Designing a minibinder against an ImmA/IrrE family metallo-endopeptidase

A phenylalanine on one strand of the target, flanked by alanine and proline, marks this binding site. The target is an ImmA/IrrE family metallo-endopeptidase from Actinomycetes, possibly a single domain, and the binder has 63 residues. Every structure and outcome described here is computed, not measured.

Target sequence: MKTTIAQAPRDLLSLLRVVESAPDGDLDWAKHCTRQQAVILRLLIPGGQVTDLVTLADTVGIPISLMDHIPVPGIAFPIKDGWHIHISESLTPTAQIRVALHELKHVIDHPLRHKGEHRAAGFSAADYEYLADYFAACALAEHEP

Starting binder: DEERKEFEKYIKEEANTYKNPKLKKFVKEYLQLILEHYFNGKDVSGVKLDADISEVAFDDKLQ

Folding the sequences together gives this model.
Amino acid sequence: MKTTIAQAPRDLLSLLRVVESAPDGDLDWAKHCTRQQAVILRLLIPGGQVTDLVTLADTVGIPISLMDHIPVPGIAFPIKDGWHIHISESLTPTAQIRVALHELKHVIDHPLRHKGEHRAAGFSAADYEYLADYFAACALAEHEP
Amino acid sequence: DEERKEFEKYIKEEANTYKNPKLKKFVKEYLQLILEHYFNGKDVSGVKLDADISEVAFDDKLQ
Repeated sequence: MKTTIAQAPRDLLSLLRVVESAPDGDLDWAKHCTRQQAVILRLLIPGGQVTDLVTLADTVGIPISLMDHIPVPGIAFPIKDGWHIHISESLTPTAQIRVALHELKHVIDHPLRHKGEHRAAGFSAADYEYLADYFAACALAEHEP
Repeated sequence: DEERKEFEKYIKEEANTYKNPKLKKFVKEYLQLILEHYFNGKDVSGVKLDADISEVAFDDKLQ
């Protein structure tokens, strides 16, 4: 069956979350996992590059909307029907894509951040922000080795 | 009900990731509008925060 690769309506979010298995407090390993998540996203995006929000949203199965008068560059939120991402309409198109990818990483990491008092991954809020920026850079191929 | 309380918990947690008090307030208000739209059967992409949001709102996570 060929649906497993070609932008299947499968829950890609669950797939990306399986990759996230960093040991507590090991930021280098978390970066490695984050890079792998970005590689997987790029493999599933038509054309191998994240170039527009509609394709991104369709690929990950998360609605991405451009919003007027939103107080932040972007925000993600879980409603019963699933996750949504809102992005500021006032950003440049390139910035909108980068912010959308940043928010997607927060969605991927959400279960790790909310594992009760232990915070199973051992990362601070600043670490999760760093990983979100790193994910976005990797997904856009901005980190040339 | 339980869905509402769960989202209200998310609002508090998400707003608390911002250090700027005005930005915390605006984010909380924005997500409250999302909640109200959802439970009134409205499209959550239709929310519009009617507040004086300044450049401070965009700079908080970048500061």

That phenylalanine is target F77, and the binder's first two helices lie against its strand. Nearby, a target loop presents P71, V72 and P73. Each variant mutates the binder and is compared with the working design, the best one so far.

1. What does L49Y do in the binder loop, where leucine packs against target P71? The variant comes out behind in the prediction. Tyrosine still meets P71, but binder Y10, Y18 and Y30 lose contact with target W83, V72 and P71, respectively. The polar-tipped ring may unsettle the surrounding fit.

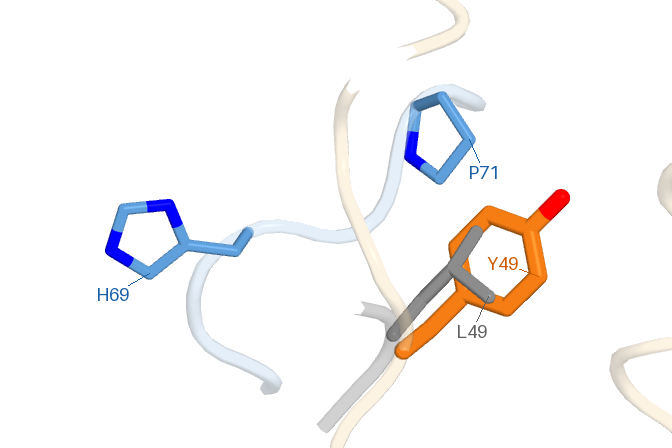
Binder L49Y beside target H69 and P71, with the old side chain gray, the new one orange and target residues blue. Here and below, any dashes link polar atoms that lie close in one sampled model; the description keeps to bonds found in a majority of the models.

2. How does Y10D fare in the first helix? The tyrosine hydrogen-bonds to the backbone of target A76 and packs against F77, P78, W83 and H110. The mutation is predicted to be very harmful. Aspartate only grazes target P78 and H110, probably being too short for the hydrogen bond and too polar to replace the ring.

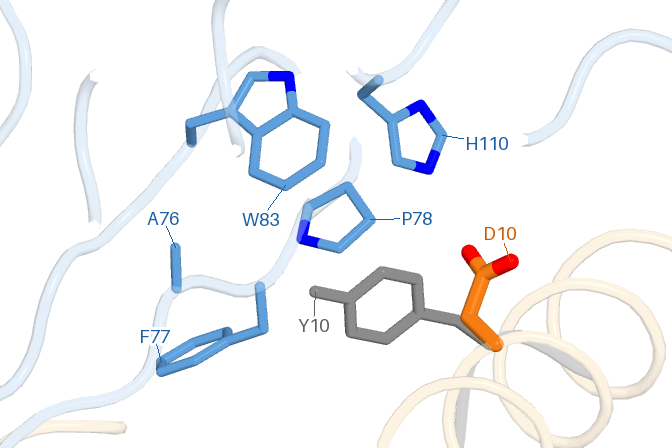
Binder Y10D with target A76, F77, P78, W83 and H110.

3. What follows from E13I, S45D and K48R together? In the first helix, E13 hydrogen-bonds to and rests on target H114. In the loop, S45 brushes target S65, M67 and H86, while K48 forms a salt bridge with target D68 and touches H69. This variant underperforms badly in silico. I13 still rests on H114, but neither new loop residue holds a contact, and binder V44 leaves target F77 and H84. A loosened loop may be responsible.

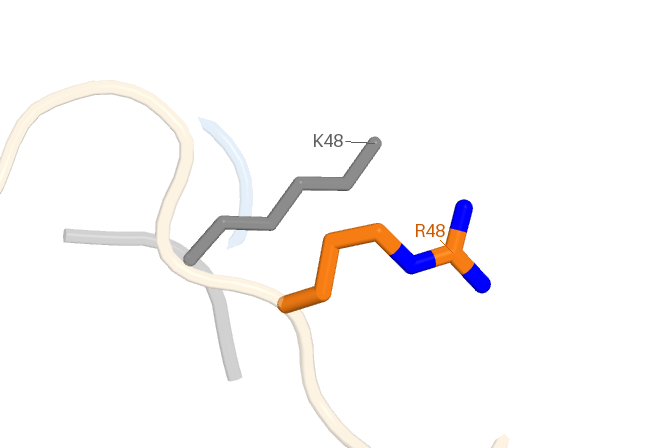
Binder K48R, with the old binder laid onto the new pose and no target residue close enough to draw.

4. Consider E14R, L23I and Y30M: what is the effect? First-helix E14 skims target I75. In the second helix, L23 covers target P71 and V72, and Y30 lies against I70, P71 and I75 while hydrogen-bonding to H86. The prediction puts the variant far behind, with no reliable placement on the target. Methionine cannot reproduce tyrosine's ring or hydroxyl, a plausible cause that is not tested alone.

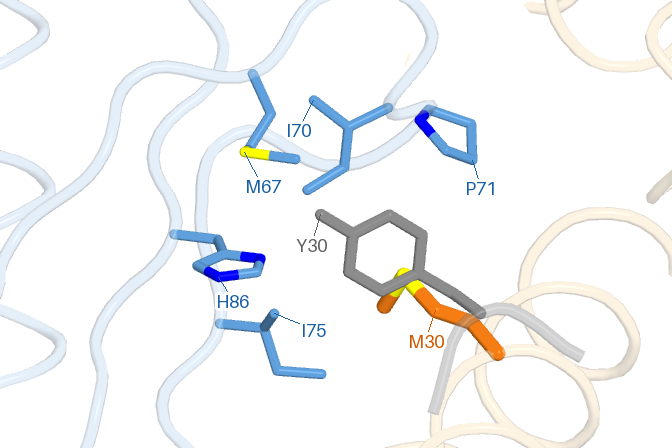
Binder Y30M with target M67, I70, P71, I75 and H86.

5. And E13V, at the glutamate that hydrogen-bonds to target H114? It is predicted to be harmless, and the working design stays. Valine packs on H114, binder Y10 joins it there, and binder E14 gains a salt bridge with target R113. The hydrogen bond seems dispensable, perhaps because these contacts compensate.

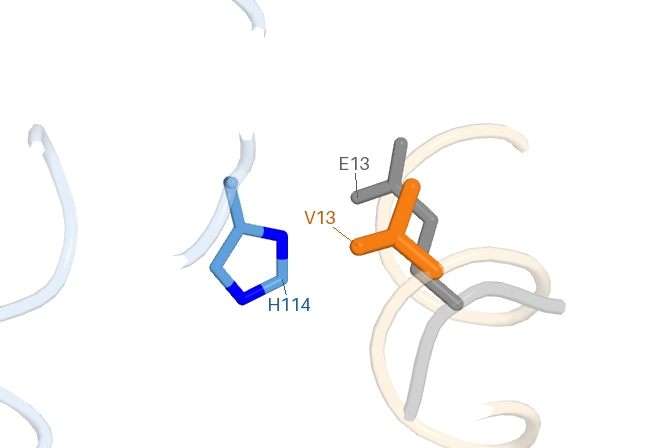
Binder E13V beside target H114.

6. What happens with L23I, I34W and K48T? L23 sits on target P71 and V72, second-helix I34 on F77 and I79, and K48 pairs with D68 and touches H69. The combination is predicted to be strongly harmful. I23 hardly reaches V72, W34 meets target M67, F77 and H86, and T48 keeps H69 without the salt bridge. Binder V44 loses F77 and H84, so tryptophan may crowd the loop, though any of the mutations could contribute.

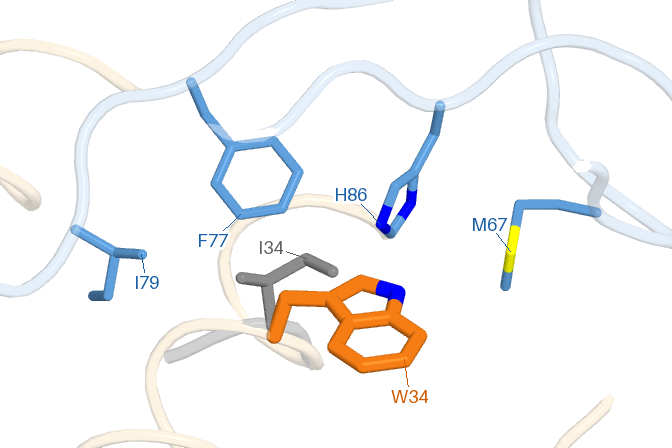
Binder I34W with target M67, F77, I79 and H86.

7. How do E13F, L31M and S45P compare? E13 engages target H114, second-helix L31 packs against I75 and F77, and S45 makes only glancing contacts. They come out behind in the prediction, and the binder shifts. F13 lies on target R113 and H114, M31 retains only I75, P45 has no lasting contact, and binder V44 leaves F77 and H84. Altered packing around F77 may outweigh what the new ring adds.

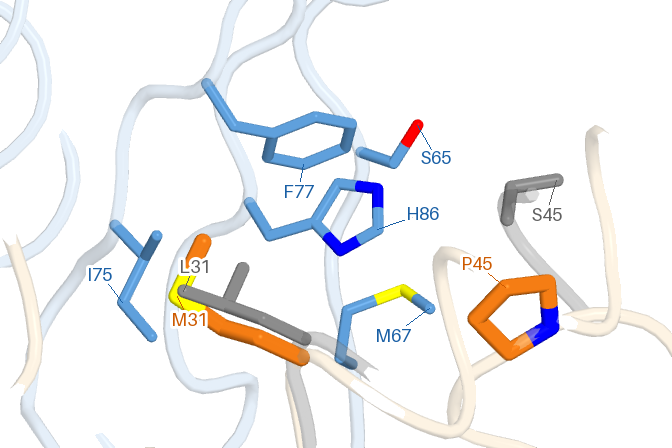
Binder L31M and S45P with target S65, M67, I75, F77 and H86.

8. What about D1S, at the binder's N-terminus, where aspartate has no steady target contact? It outperforms in silico and enters the working design. Serine makes no steady contact either, so the interface offers no explanation.

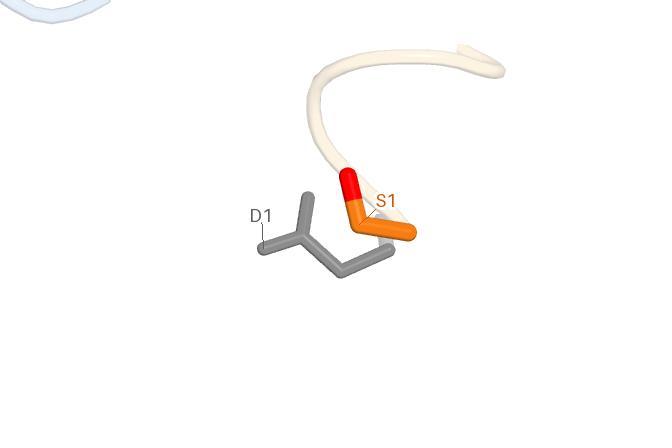
Binder D1S, with no target residue close enough to draw.

9. Where do L31K, I53L and L62R lead? L31 lies on target I75 and F77, loop residue I53 on H69 and P71, and third-helix L62 on P73 and V99. The variant falls far behind in the prediction, which finds no dependable pose. Placing charges where two leucines met nonpolar surfaces is the likeliest reason.

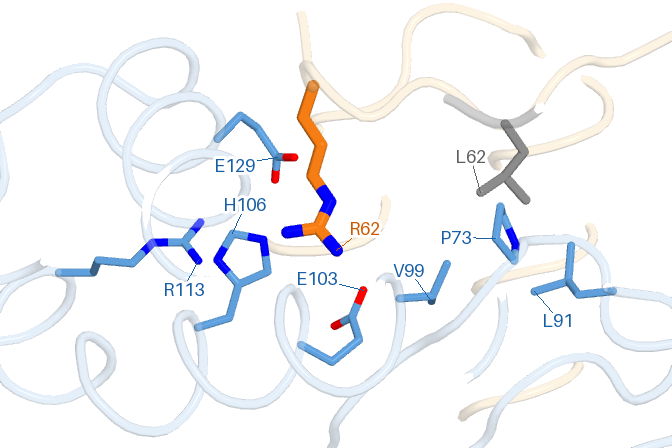
Binder L62R, laid onto the earlier design's pose, with target P73, L91, V99, E103, H106, R113 and E129.

10. What comes of Y18D, Y30S and I34M? Y18, in the loop between the first two helices, rests on target V72; Y30 spans I70, P71, I75 and H86; and I34 touches F77. The set is predicted to be very harmful, leaving the binder's position uncertain. Trading two aromatic rings for small polar groups probably strips away too much packing.

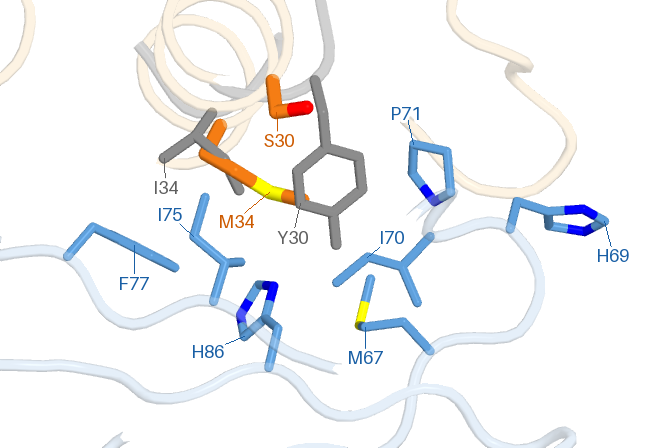
Binder Y30S and I34M with target M67, H69, I70, P71, I75, F77 and H86.

11. What is the result of E3A, E13T and K48R? First-helix E3 lies against target K80, E13 bonds to H114, and K48 pairs with D68 beside H69. The variant underperforms severely in silico, with no trustworthy pose. Since valine is tolerated at position 13, suspicion leans toward the other mutations, but the cause is unresolved.

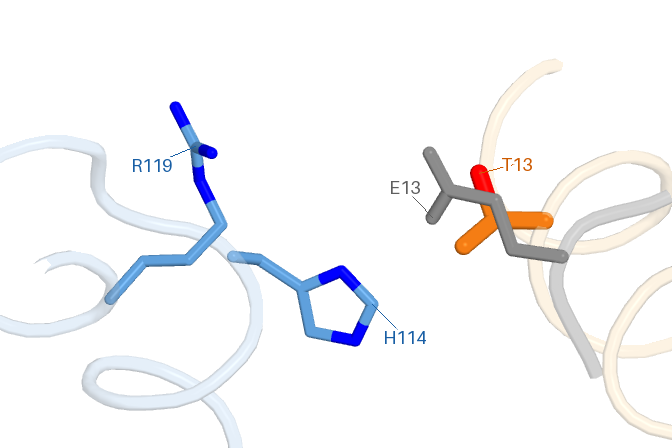
Binder E13T with target H114 and R119.

12. How does the binder respond to S45P, L49G and L62I? S45 lightly touches target S65, M67 and H86, L49 covers P71, and L62 meets P73 and V99. It comes out far behind in the prediction. P45 holds no contact, the backbone of G49 hydrogen-bonds to target H69, and I62 moves to target A126 and E129. The new bonds may not repay the lost packing on both target prolines.

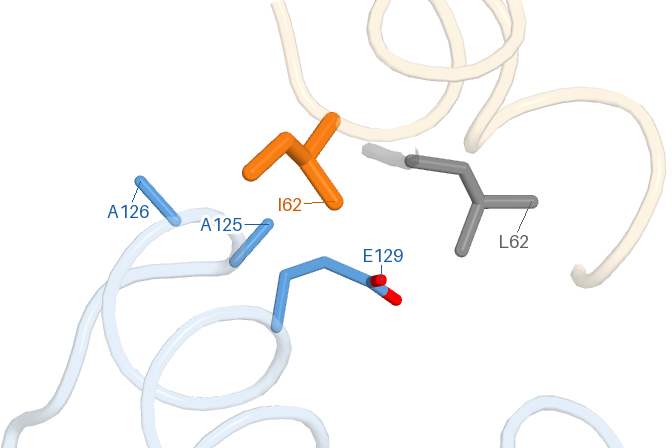
Binder L62I, with the old binder laid onto the new pose, near target A125, A126 and E129.

13. What does A51G do, at a loop alanine with no steady target contact? It is predicted to be very harmful. Glycine makes no steady contact either, but the pose shifts: binder F39 reaches target I79 and K80, while binder V44 loses F77 and I53 loses H69. Extra flexibility may let this particular loop sequence rearrange.

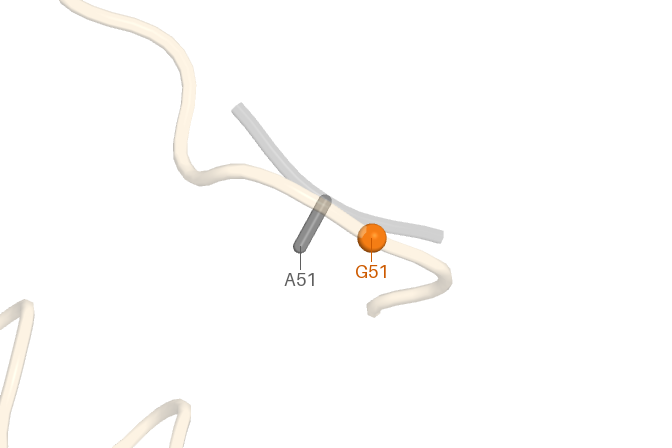
Binder A51G, with the old binder laid onto the new pose and no target residue close enough to draw.

14. How do F39L, L49F and I53L fare? Second-helix F39 has no steady target contact, L49 touches target P71, and I53 touches H69 and P71. Together they come out ahead in the prediction and join the working design. L39 stays clear of the target, F49 and L53 both pack on P71, and binder F58 gains target L91, although binder K48 stops packing on H69. Phenylalanine, lacking tyrosine's hydroxyl, may suit the proline, but no single mutation can be credited.

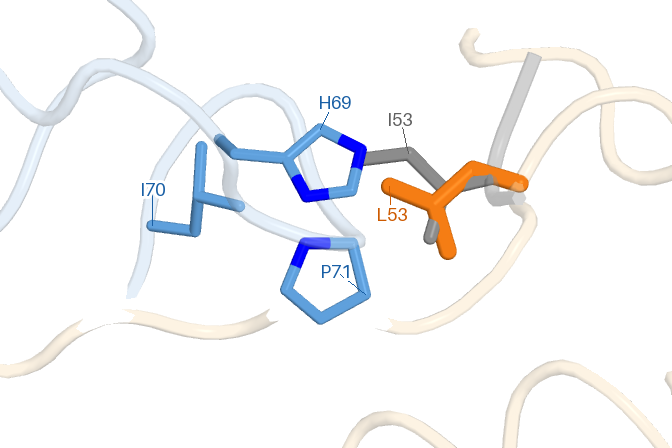
Binder I53L with target H69, I70 and P71.

15. What about Y10L, S45P and K61R? Y10 bonds to the target's A76 backbone amid F77, P78, W83 and H110; S45 skims the surface; and third-helix K61 has no steady partner. The variant underperforms heavily in silico and cannot be placed reliably. Like aspartate, leucine lacks tyrosine's ring and hydroxyl, a likely cause, though S45P also appears only in losing variants.

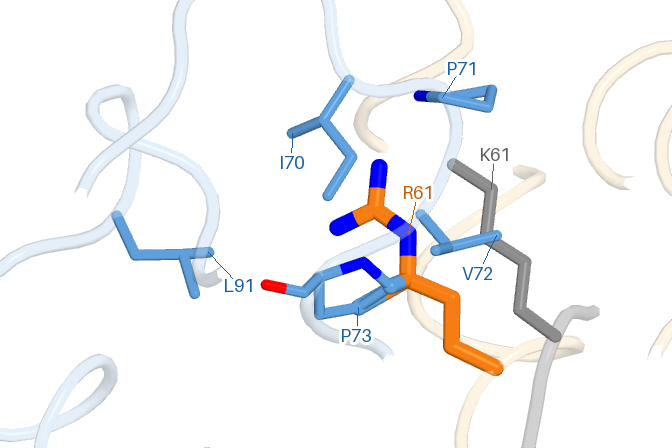
Binder K61R with target I70, P71, V72, P73 and L91.

16. What does A51G do in the present working design, where the alanine still has no steady contact? Here it is predicted to be harmless, and is not carried forward. The glycine backbone hydrogen-bonds to target H69, binder F49 also reaches H69, and binder K61 forms a salt bridge with target E129. The changed neighbors at 49 and 53 may help the loop tolerate glycine.

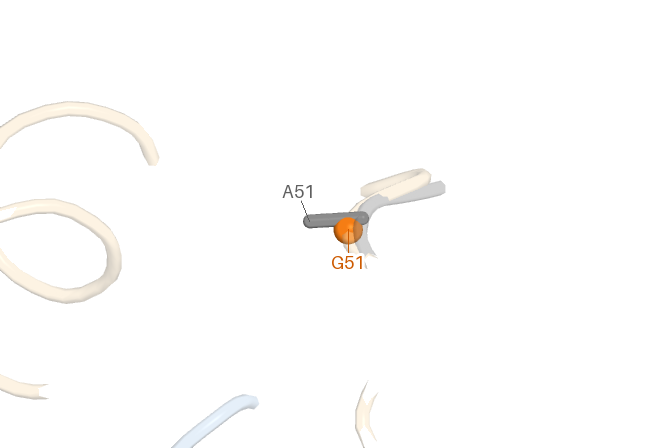
Binder A51G, with no target residue close enough to draw.

The best design overall is variant 14, carrying D1S, F39L, L49F and I53L. It outperforms the starting binder in silico, and its interface is modelled with confidence.

Final binder: SEERKEFEKYIKEEANTYKNPKLKKFVKEYLQLILEHYLNGKDVSGVKFDADLSEVAFDDKLQ

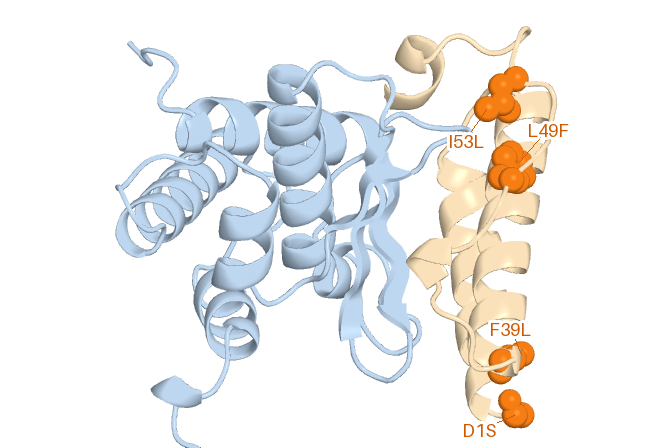
The final complex, with the target pale blue, the binder pale orange and side chains that differ from the start as orange spheres.

The predictions favor a binder that covers two largely nonpolar patches. Around target F77, they favor tyrosine at binder position 10, packing its ring and hydrogen-bonding to the A76 backbone, with hydrophobic support from binder F7, L31, I34, Y38 and V44. Around target P71, V72 and P73, they favor the aromatic and aliphatic side chains of binder Y18, L23, F26, F49, L53 and F58, with Y30 also hydrogen-bonding to target H86. Binder position 13 accepts either glutamate or valine.

The predictions disfavor aspartate at binder position 10 and tyrosine at 49. On evidence from combined mutations only, they also discourage replacing binder Y30 or K48, putting charges at 31 or 62, and using tryptophan at 34 or proline at 45. Glycine at 51 calls for caution, since its predicted effect depends on the rest of the sequence.